Designing a minibinder against an ArsR family transcriptional regulator

Target, from a Candidatus Woesearchaeota archaeon: MPKIGEKKIKKIKEEVLALLYDSPMNPLFTSKIADEIIRDEEFTLKILKELYTDGLINEIKTNQTGREFLARRKWTLKPTVYAQYKQLINH

Starting binder, 92 residues: MSVFETILSNIENDMSIPTLTLYAMSMYQENSEKLSVKDLRKILKAIKKRGKKLAKSAKKKDVRIFYKNFEKLKEMVKEKAEASGEEKLLNQ

Computed backbone of the complex, before any changes:
Amino acid sequence: MPKIGEKKIKKIKEEVLALLYDSPMNPLFTSKIADEIIRDEEFTLKILKELYTDGLINEIKTNQTGREFLARRKWTLKPTVYAQYKQLINH
Amino acid sequence: MSVFETILSNIENDMSIPTLTLYAMSMYQENSEKLSVKDLRKILKAIKKRGKKLAKSAKKKDVRIFYKNFEKLKEMVKEKAEASGEEKLLNQ
């Protein structure tokens, strides 16, 4: 089975960051991100965990006590990452 | 792991040069008050070394943006050093 190349993984990570930048006030579920980048959820979750480990995104756990066992993973850029992304794309 | 050690580890992660640029600037904004000028200078060295390696296979535009922002980061660390009195002054 051919492996997804290192360059392609980096590009997919860039796509995810751009997607999250376009949705700053509305954290996205893993499933929504997977749909937008046209990948399965398992692969997308792996990419999101890597971006989280990289220190670029936050996992949103906004559930109240009674809803923690139904928690779905939502993702957003860290506020500092959003601010810098905005500066980098403005000329 | 300390904030410093975490940042050094993250710089070595599998990032593109645009992503490294983004990480470097956001890391500084998030952590500059928690880090000594000494640690920040070590972080700058690591970012530069990593960026040079990634630049070999990156688009010219992305490399330019990286170095432009790396110079900004150097100036911010210099300003922090001056403001805190931690600037390393060479004895004349």
């Amino acid at each position: 089975m051919p492996k997804i190349g290192e360059k392609k993984i980096k590009k997919i990570k860039e796509e995810v960051l751009a997607l999250l930048y376009d949705s700053p006030m509305n954290p996205l579920f893993t499933s929504k991100i997977a749909d937008e980048i046209i990948r399965d959820e398992e692969f997308t979750l792996k990419i999101l965990k890597e971006l989280y480990t990289d220190g670029l995104i936050n996992e949103i756990k906004t559930n109240q006590t009674g809803r923690e066992f139904l928690a779905r993973r939502k993702w957003t850029l860290k506020p500092t990452v959003y601010a810098q992304y905005k500066q980098l794309i403005n000329h | 792991m300390s904030v410093f050690e975490t940042i050094l580890s993250n710089i070595e992660n599998d990032m593109s040069i645009p992503t490294l640029t983004l990480y470097a600037m956001s890391m500084y904004q998030e952590n500059s008050e928690k880090l000594s000028v000494k640690d920040l200078r070590k972080i700058l060295k690591a970012i530069k070394k990593r960026g040079k390696k990634l630049a070999k296979s990156a688009k010219k535009k992305d490399v330019r943006i990286f170095y432009k922002n790396f110079e900004k980061l150097k100036e911010m660390v210099k300003e922090k050093a001056e403001a805190s009195g931690e600037e390393k002054l060479l004895n004349q």

The site on the target includes a charged helical stretch (E6, K10, K13, E14), the region around D54, and a helical surface running from T80 to L88. The binder meets it mainly with the end of helix 1, the following loop and helix 2. All structures and binding outcomes here are computed, not measured. Each variant is built on and compared with the reference, the best design so far.

1. Problem: Binder T19, in helix 2, only grazes target E14, L17 and L56. What does T19I do?

Solution: It is predicted to stabilize the complex greatly and becomes the reference. I19 rests against target K13, E14 and L17. The larger, nonpolar side chain probably fills space beside the leucine and the hydrocarbon stems of the charged residues.

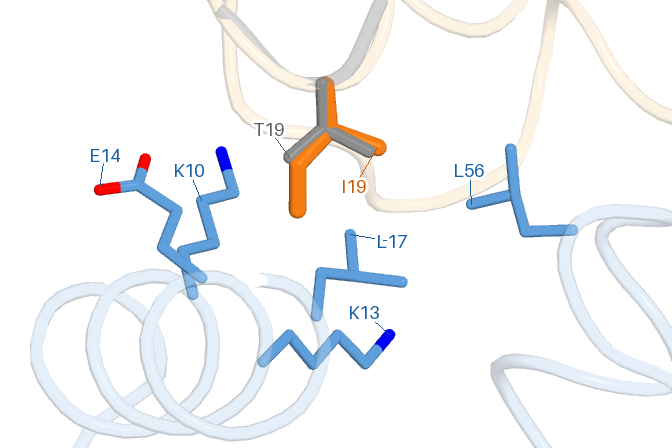
T19I near target K13, E14 and L17, with the old side chain gray, the new one orange and target residues blue. Only one of the repeated predictions is pictured each time, with dashes for its possible hydrogen bonds; some don't hold up in repeat predictions, and the text doesn't count them.

2. Problem: Binder N10, in helix 1, lies against target D54 and hydrogen-bonds to its backbone. How does N10K fare?

Solution: Strong destabilization is predicted, and the binder has no reliable placement. Lysine might seem suited to an aspartate, but it probably cannot reproduce the short amide's backbone bond.

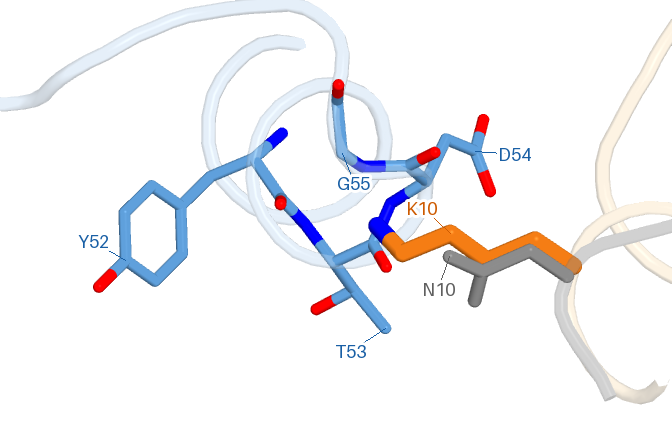
N10K overlaid on the reference pose, near target T53, D54 and G55.

3. Problem: Binder loop residue D14 forms a salt bridge with target K10 and a backbone hydrogen bond with K13, while lying near the like-charged E6. Binder M25 in helix 2 contacts target Q84, and I65 in helix 4 brushes L88. What follows from D14E/M25I/I65V?

Solution: The trio is predicted to destabilize the complex sharply, leaving the docking uncertain. Glutamate keeps the charge but may overreach, although no single mutation can be blamed.

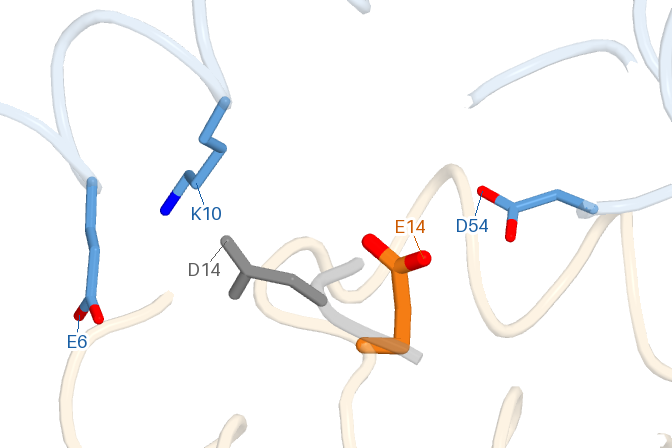
D14E with target E6, K10 and D54.

4. Problem: Binder M25 lies against target Q84. What happens with M25Y alone?

Solution: The complex is predicted to be far less stable, with no dependable arrangement. A rigid ring may fit poorly where flexible methionine can adapt.

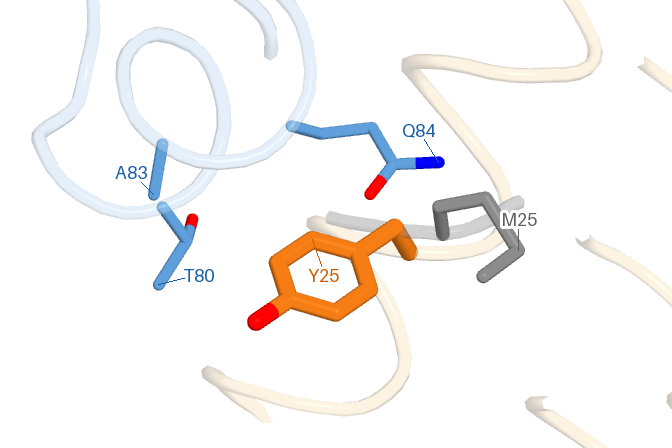
M25Y with target T80, A83 and Q84.

5. Problem: Binder loop residue S16 touches target K10 and hydrogen-bonds to E14. What is the effect of S16Q?

Solution: It is predicted to destabilize the complex severely, and no clear binding mode emerges. Glutamine can also donate a hydrogen bond, but is probably too long for this spot.

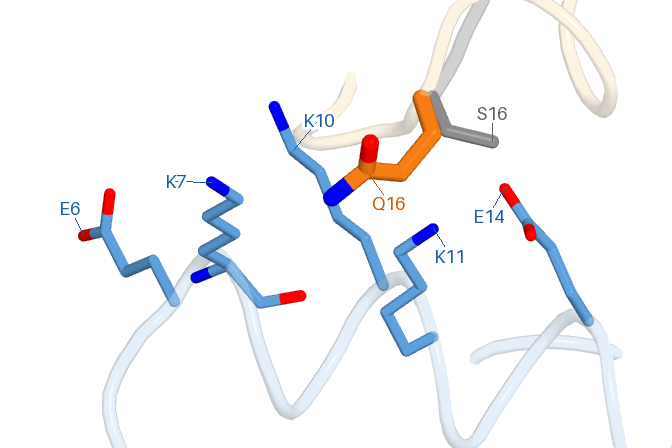
S16Q overlaid on the reference pose, near target K10 and E14.

6. Problem: Binder D14 pairs with target K10, while P18 in helix 2 skims target E14 and N69 in helix 4 skims L88. How does D14G/P18V/N69I compare?

Solution: A large loss of stability is predicted, with the binder's position unresolved. Adding glycine and removing proline could loosen the loop and the start of helix 2, but the mutations are not separated.

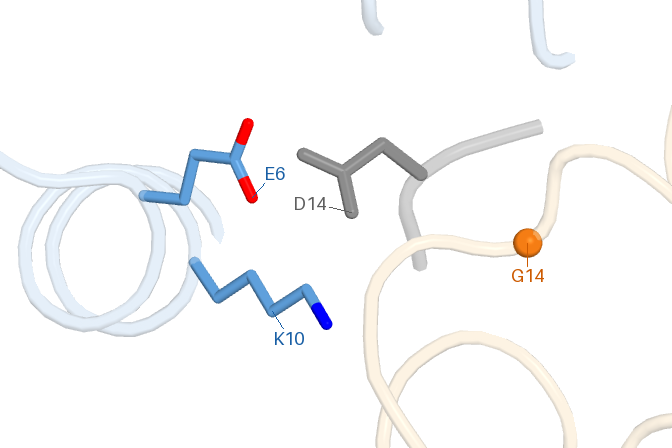
D14G overlaid on the reference pose, near target E6 and K10.

7. Problem: Binder D14 bridges to target K10. In helix 4, K68 makes no lasting target contact and K72 just reaches target Q87. What does D14E/K68P/K72M do?

Solution: This variant is predicted to destabilize the complex markedly and gives no trustworthy placement. Proline may disrupt helix 4, and D14E, shared with variant 3, may also contribute.

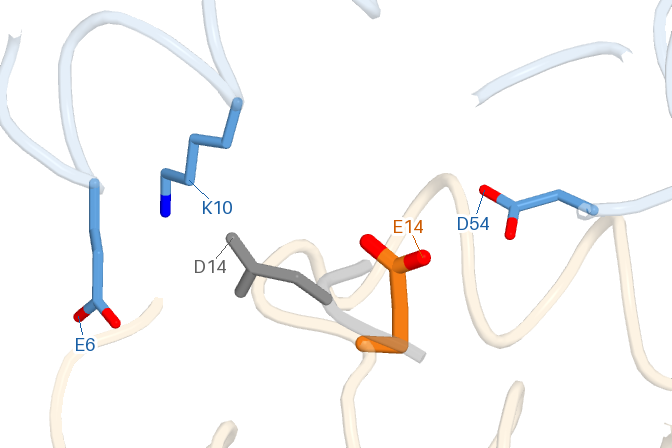
D14E beside target E6, K10 and D54.

8. Problem: In the binder loop, M15 touches target D54 and S16 bonds to target E14. Binder E30, in helix 2, forms a salt bridge with target K78 and contacts T80. What comes of M15K/S16K/E30Y?

Solution: Predicted stability falls steeply, and the docking is uncertain. Losing the serine hydroxyl and the acidic partner of K78 could both matter.

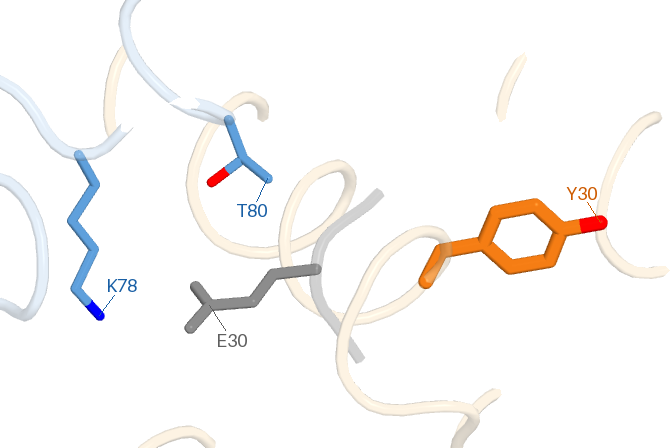
E30Y overlaid on the reference pose, near target K78 and T80.

9. Problem: Binder D14 sits by target E6, K10 and K13. In helix 2, L22 contacts target V81, Q84, Y85 and L88, and S26 contacts T80 and V81. How does D14N/L22I/S26A fare?

Solution: It is predicted to stabilize the complex, and all three mutations enter the reference. N14 gives up the salt bridge but hydrogen-bonds to the backbone of target E6, touches E6 and K10, and keeps the K13 bond. I22 retains its predecessor's partners except Q84, A26 keeps T80 and V81, and binder S16 now also nestles against target E14. Relief of charge repulsion and alanine's preference for helices are plausible reasons, though the credit cannot be divided.

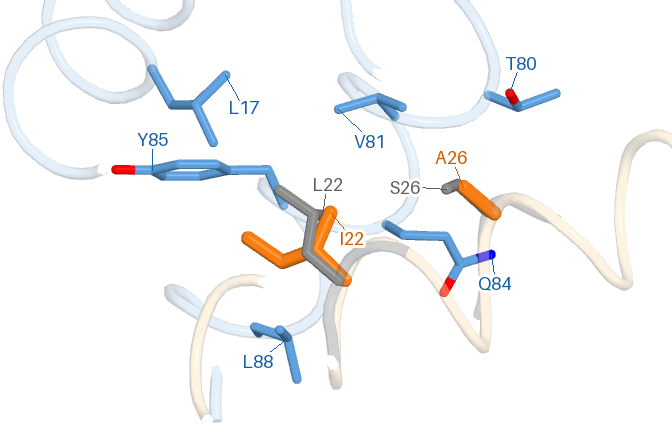
L22I and S26A with target T80, V81, Q84, Y85 and L88.

10. Problem: In binder helix 2, I19 meets target K13, E14 and L17, T21 meets L88, and M25 meets Q84. What does I19L/T21S/M25L do?

Solution: These conservative changes are predicted to destabilize the complex heavily, leaving no convincing arrangement. Altered branching and the loss of threonine's methyl group may together spoil a close fit.

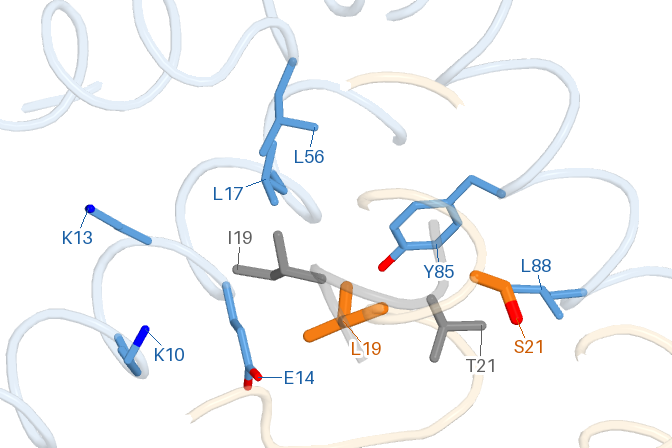
I19L and T21S with target K13, E14, L17 and L88.

11. Problem: Binder Q29, in helix 2, touches target T80 and hydrogen-bonds to Q84. What about Q29R?

Solution: The mutation is predicted to destabilize the complex. R29 makes only glancing contact with target T80, A83 and Q84, and the hydrogen bond is gone. The shorter, neutral amide seems better matched to Q84.

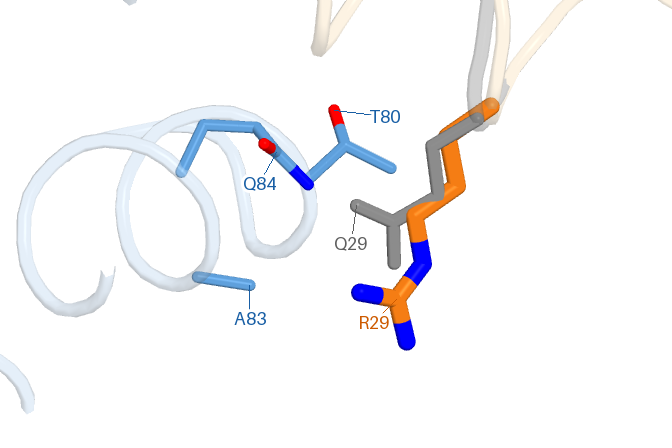
Q29R with target T80, A83 and Q84.

12. Problem: Binder I19 contacts target K13, E14 and L17, I22 contacts V81, Y85 and L88, and E30 pairs with K78. What follows from I19L/I22V/E30R?

Solution: Major destabilization is predicted, without a settled binding mode. Valine offers less nonpolar surface and arginine would face a like charge, but neither these nor I19L are tested alone.

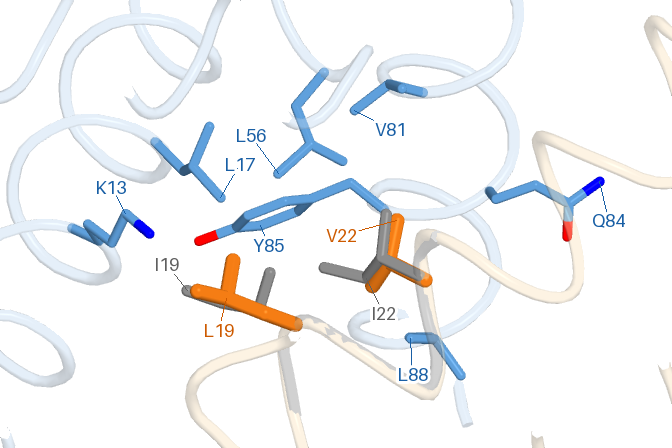
I22V and I19L overlaid on the reference pose, near target L17, V81, Y85 and L88.

13. Problem: Binder N14 engages target E6, K10 and K13, M25 touches Q84, and I65 brushes L88. How does N14Q/M25N/I65A compare?

Solution: It is predicted to destabilize the complex greatly. Q14 bonds instead to the backbone of target D54, which loses its contacts with binder N10, N13 and M15. N25 hydrogen-bonds to target Q84, and A65 has no steady partner. Binder M15, I19 and I22 gain contact with target K10, L56 and Q84, respectively. The interface appears to shift, and the new contacts probably fail to repay the losses at D54.

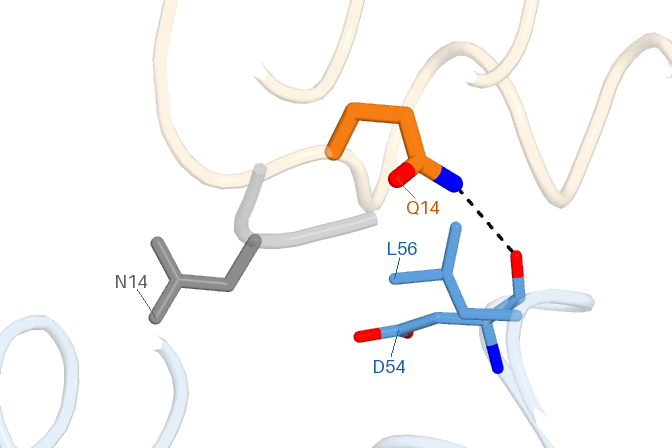
N14Q near target D54 and L56, with the old binder overlaid on the new pose.

14. Problem: Binder P18 and N69 lightly touch target E14 and L88, respectively, and Q29 contacts T80 and bonds to Q84. What does P18A/Q29A/N69E do?

Solution: The complex is predicted to be much less stable, and its geometry is uncertain. Losing the Q29 amide fits the result of variant 11, though the other mutations may add to the cost.

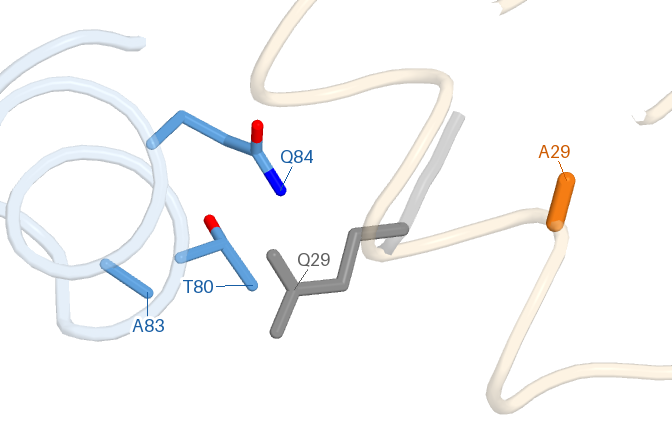
Q29A overlaid on the reference pose, near target T80, A83 and Q84.

15. Problem: Binder S16 lies against target K10 and E14, hydrogen-bonding to the latter. What is the effect of S16G?

Solution: Destabilization is predicted. G16 only skims target K10 and loses the E14 bond, although binder I19 gains contact with target L56. Together with S16Q, this suggests that the position needs both small size and a hydrogen-bonding group.

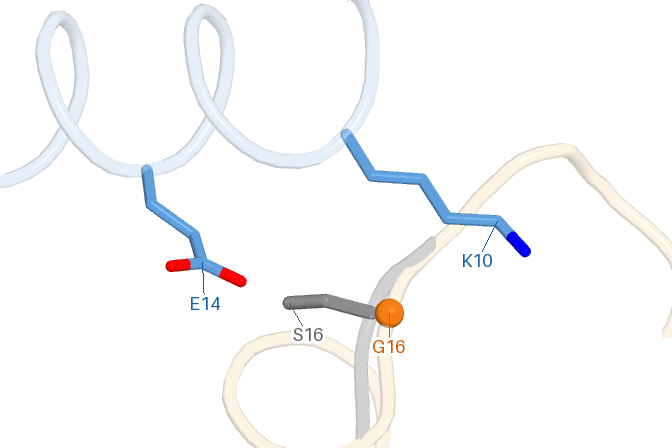
S16G with target K10 and E14.

16. Problem: Binder Y23, in helix 2, rests on target L56. How does Y23S fare?

Solution: It is predicted to destabilize the complex substantially, and the binder cannot be placed with confidence. Serine keeps a hydroxyl but lacks the ring that probably shields the leucine from water.

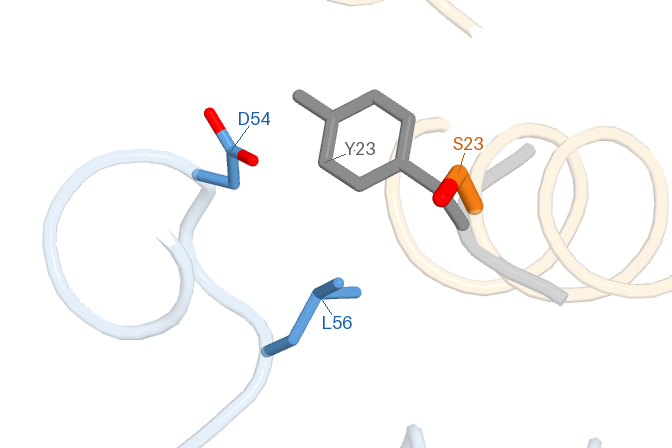
Y23S with target D54 and L56.

17. Problem: Binder N14 bonds to the backbone of target E6, M15 touches D54, and E30 pairs with K78. What comes of N14I/M15Y/E30Y?

Solution: A large drop in stability is predicted, with no reliable docking. The variant removes a hydrogen-bonding amide and an acidic group while adding bulk to the loop, and any of these could be responsible.

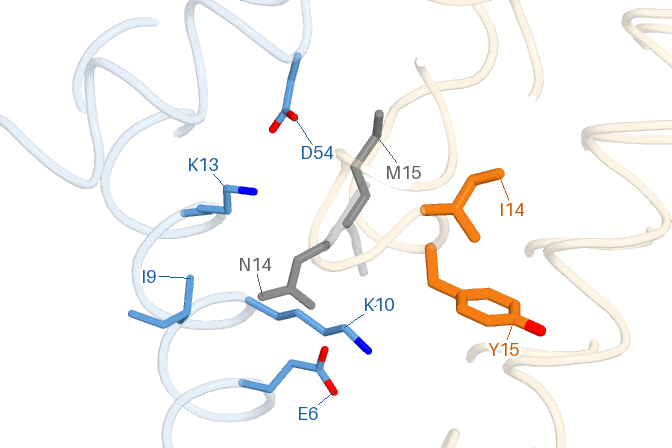
N14I and M15Y overlaid on the reference pose, near target E6, K10, K13 and D54.

18. Problem: Binder A26 contacts target T80 and V81, E30 contacts K78 and T80, and N69 grazes L88. What does A26I/E30D/N69T do?

Solution: Together they are predicted to destabilize the complex strongly. I26 additionally reaches target Q84, but D30 loses the salt bridge and only brushes T80, and T69 has no lasting contact. Binder N10 also loses its bond to target D54, and Q29 its contact with T80. Aspartate may be too short, and isoleucine may push helix 2 out of position.

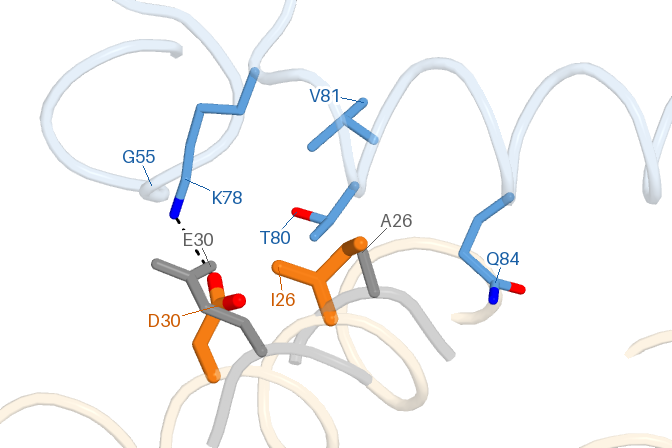
A26I and E30D with target K78, T80, V81 and Q84.

The best design is variant 9, which carries D14N/T19I/L22I/S26A. It is predicted to form a far more stable complex than the starting binder, with a confidently modelled interface.

Final binder: MSVFETILSNIENNMSIPILTIYAMAMYQENSEKLSVKDLRKILKAIKKRGKKLAKSAKKKDVRIFYKNFEKLKEMVKEKAEASGEEKLLNQ

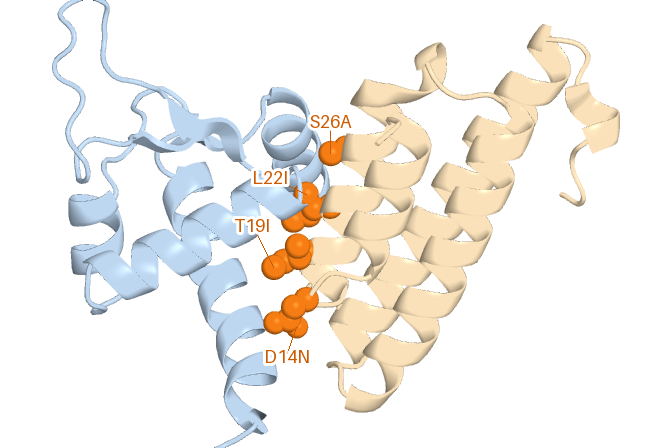
The final complex, with the target pale blue, the binder pale orange and side chains that differ from the start as orange spheres.

The predictions favor a binder with closely fitted nonpolar side chains along helix 2. The clearest cases are isoleucine at 19 against target K13, E14 and L17, tyrosine at 23 over L56, and flexible methionine at 25 beside Q84. With less direct evidence, they also favor T21 and I22 against target L88 and its neighbors, and a small residue at 26 facing T80 and V81.

Around these, they favor polar groups of matching length: binder N10 and N13 at target D54, S16 at E14, Q29 at Q84 and E30 at K78. Neutral asparagine at 14, by target E6, is supported only as part of a combination. They disfavor long, basic replacements at 10 and 29, either lengthening or removing the side chain at 16, a bulky ring at 25 and loss of the ring at 23. Every variant that gives up the salt bridge to target K78 is also predicted to be less stable, though each carries other mutations.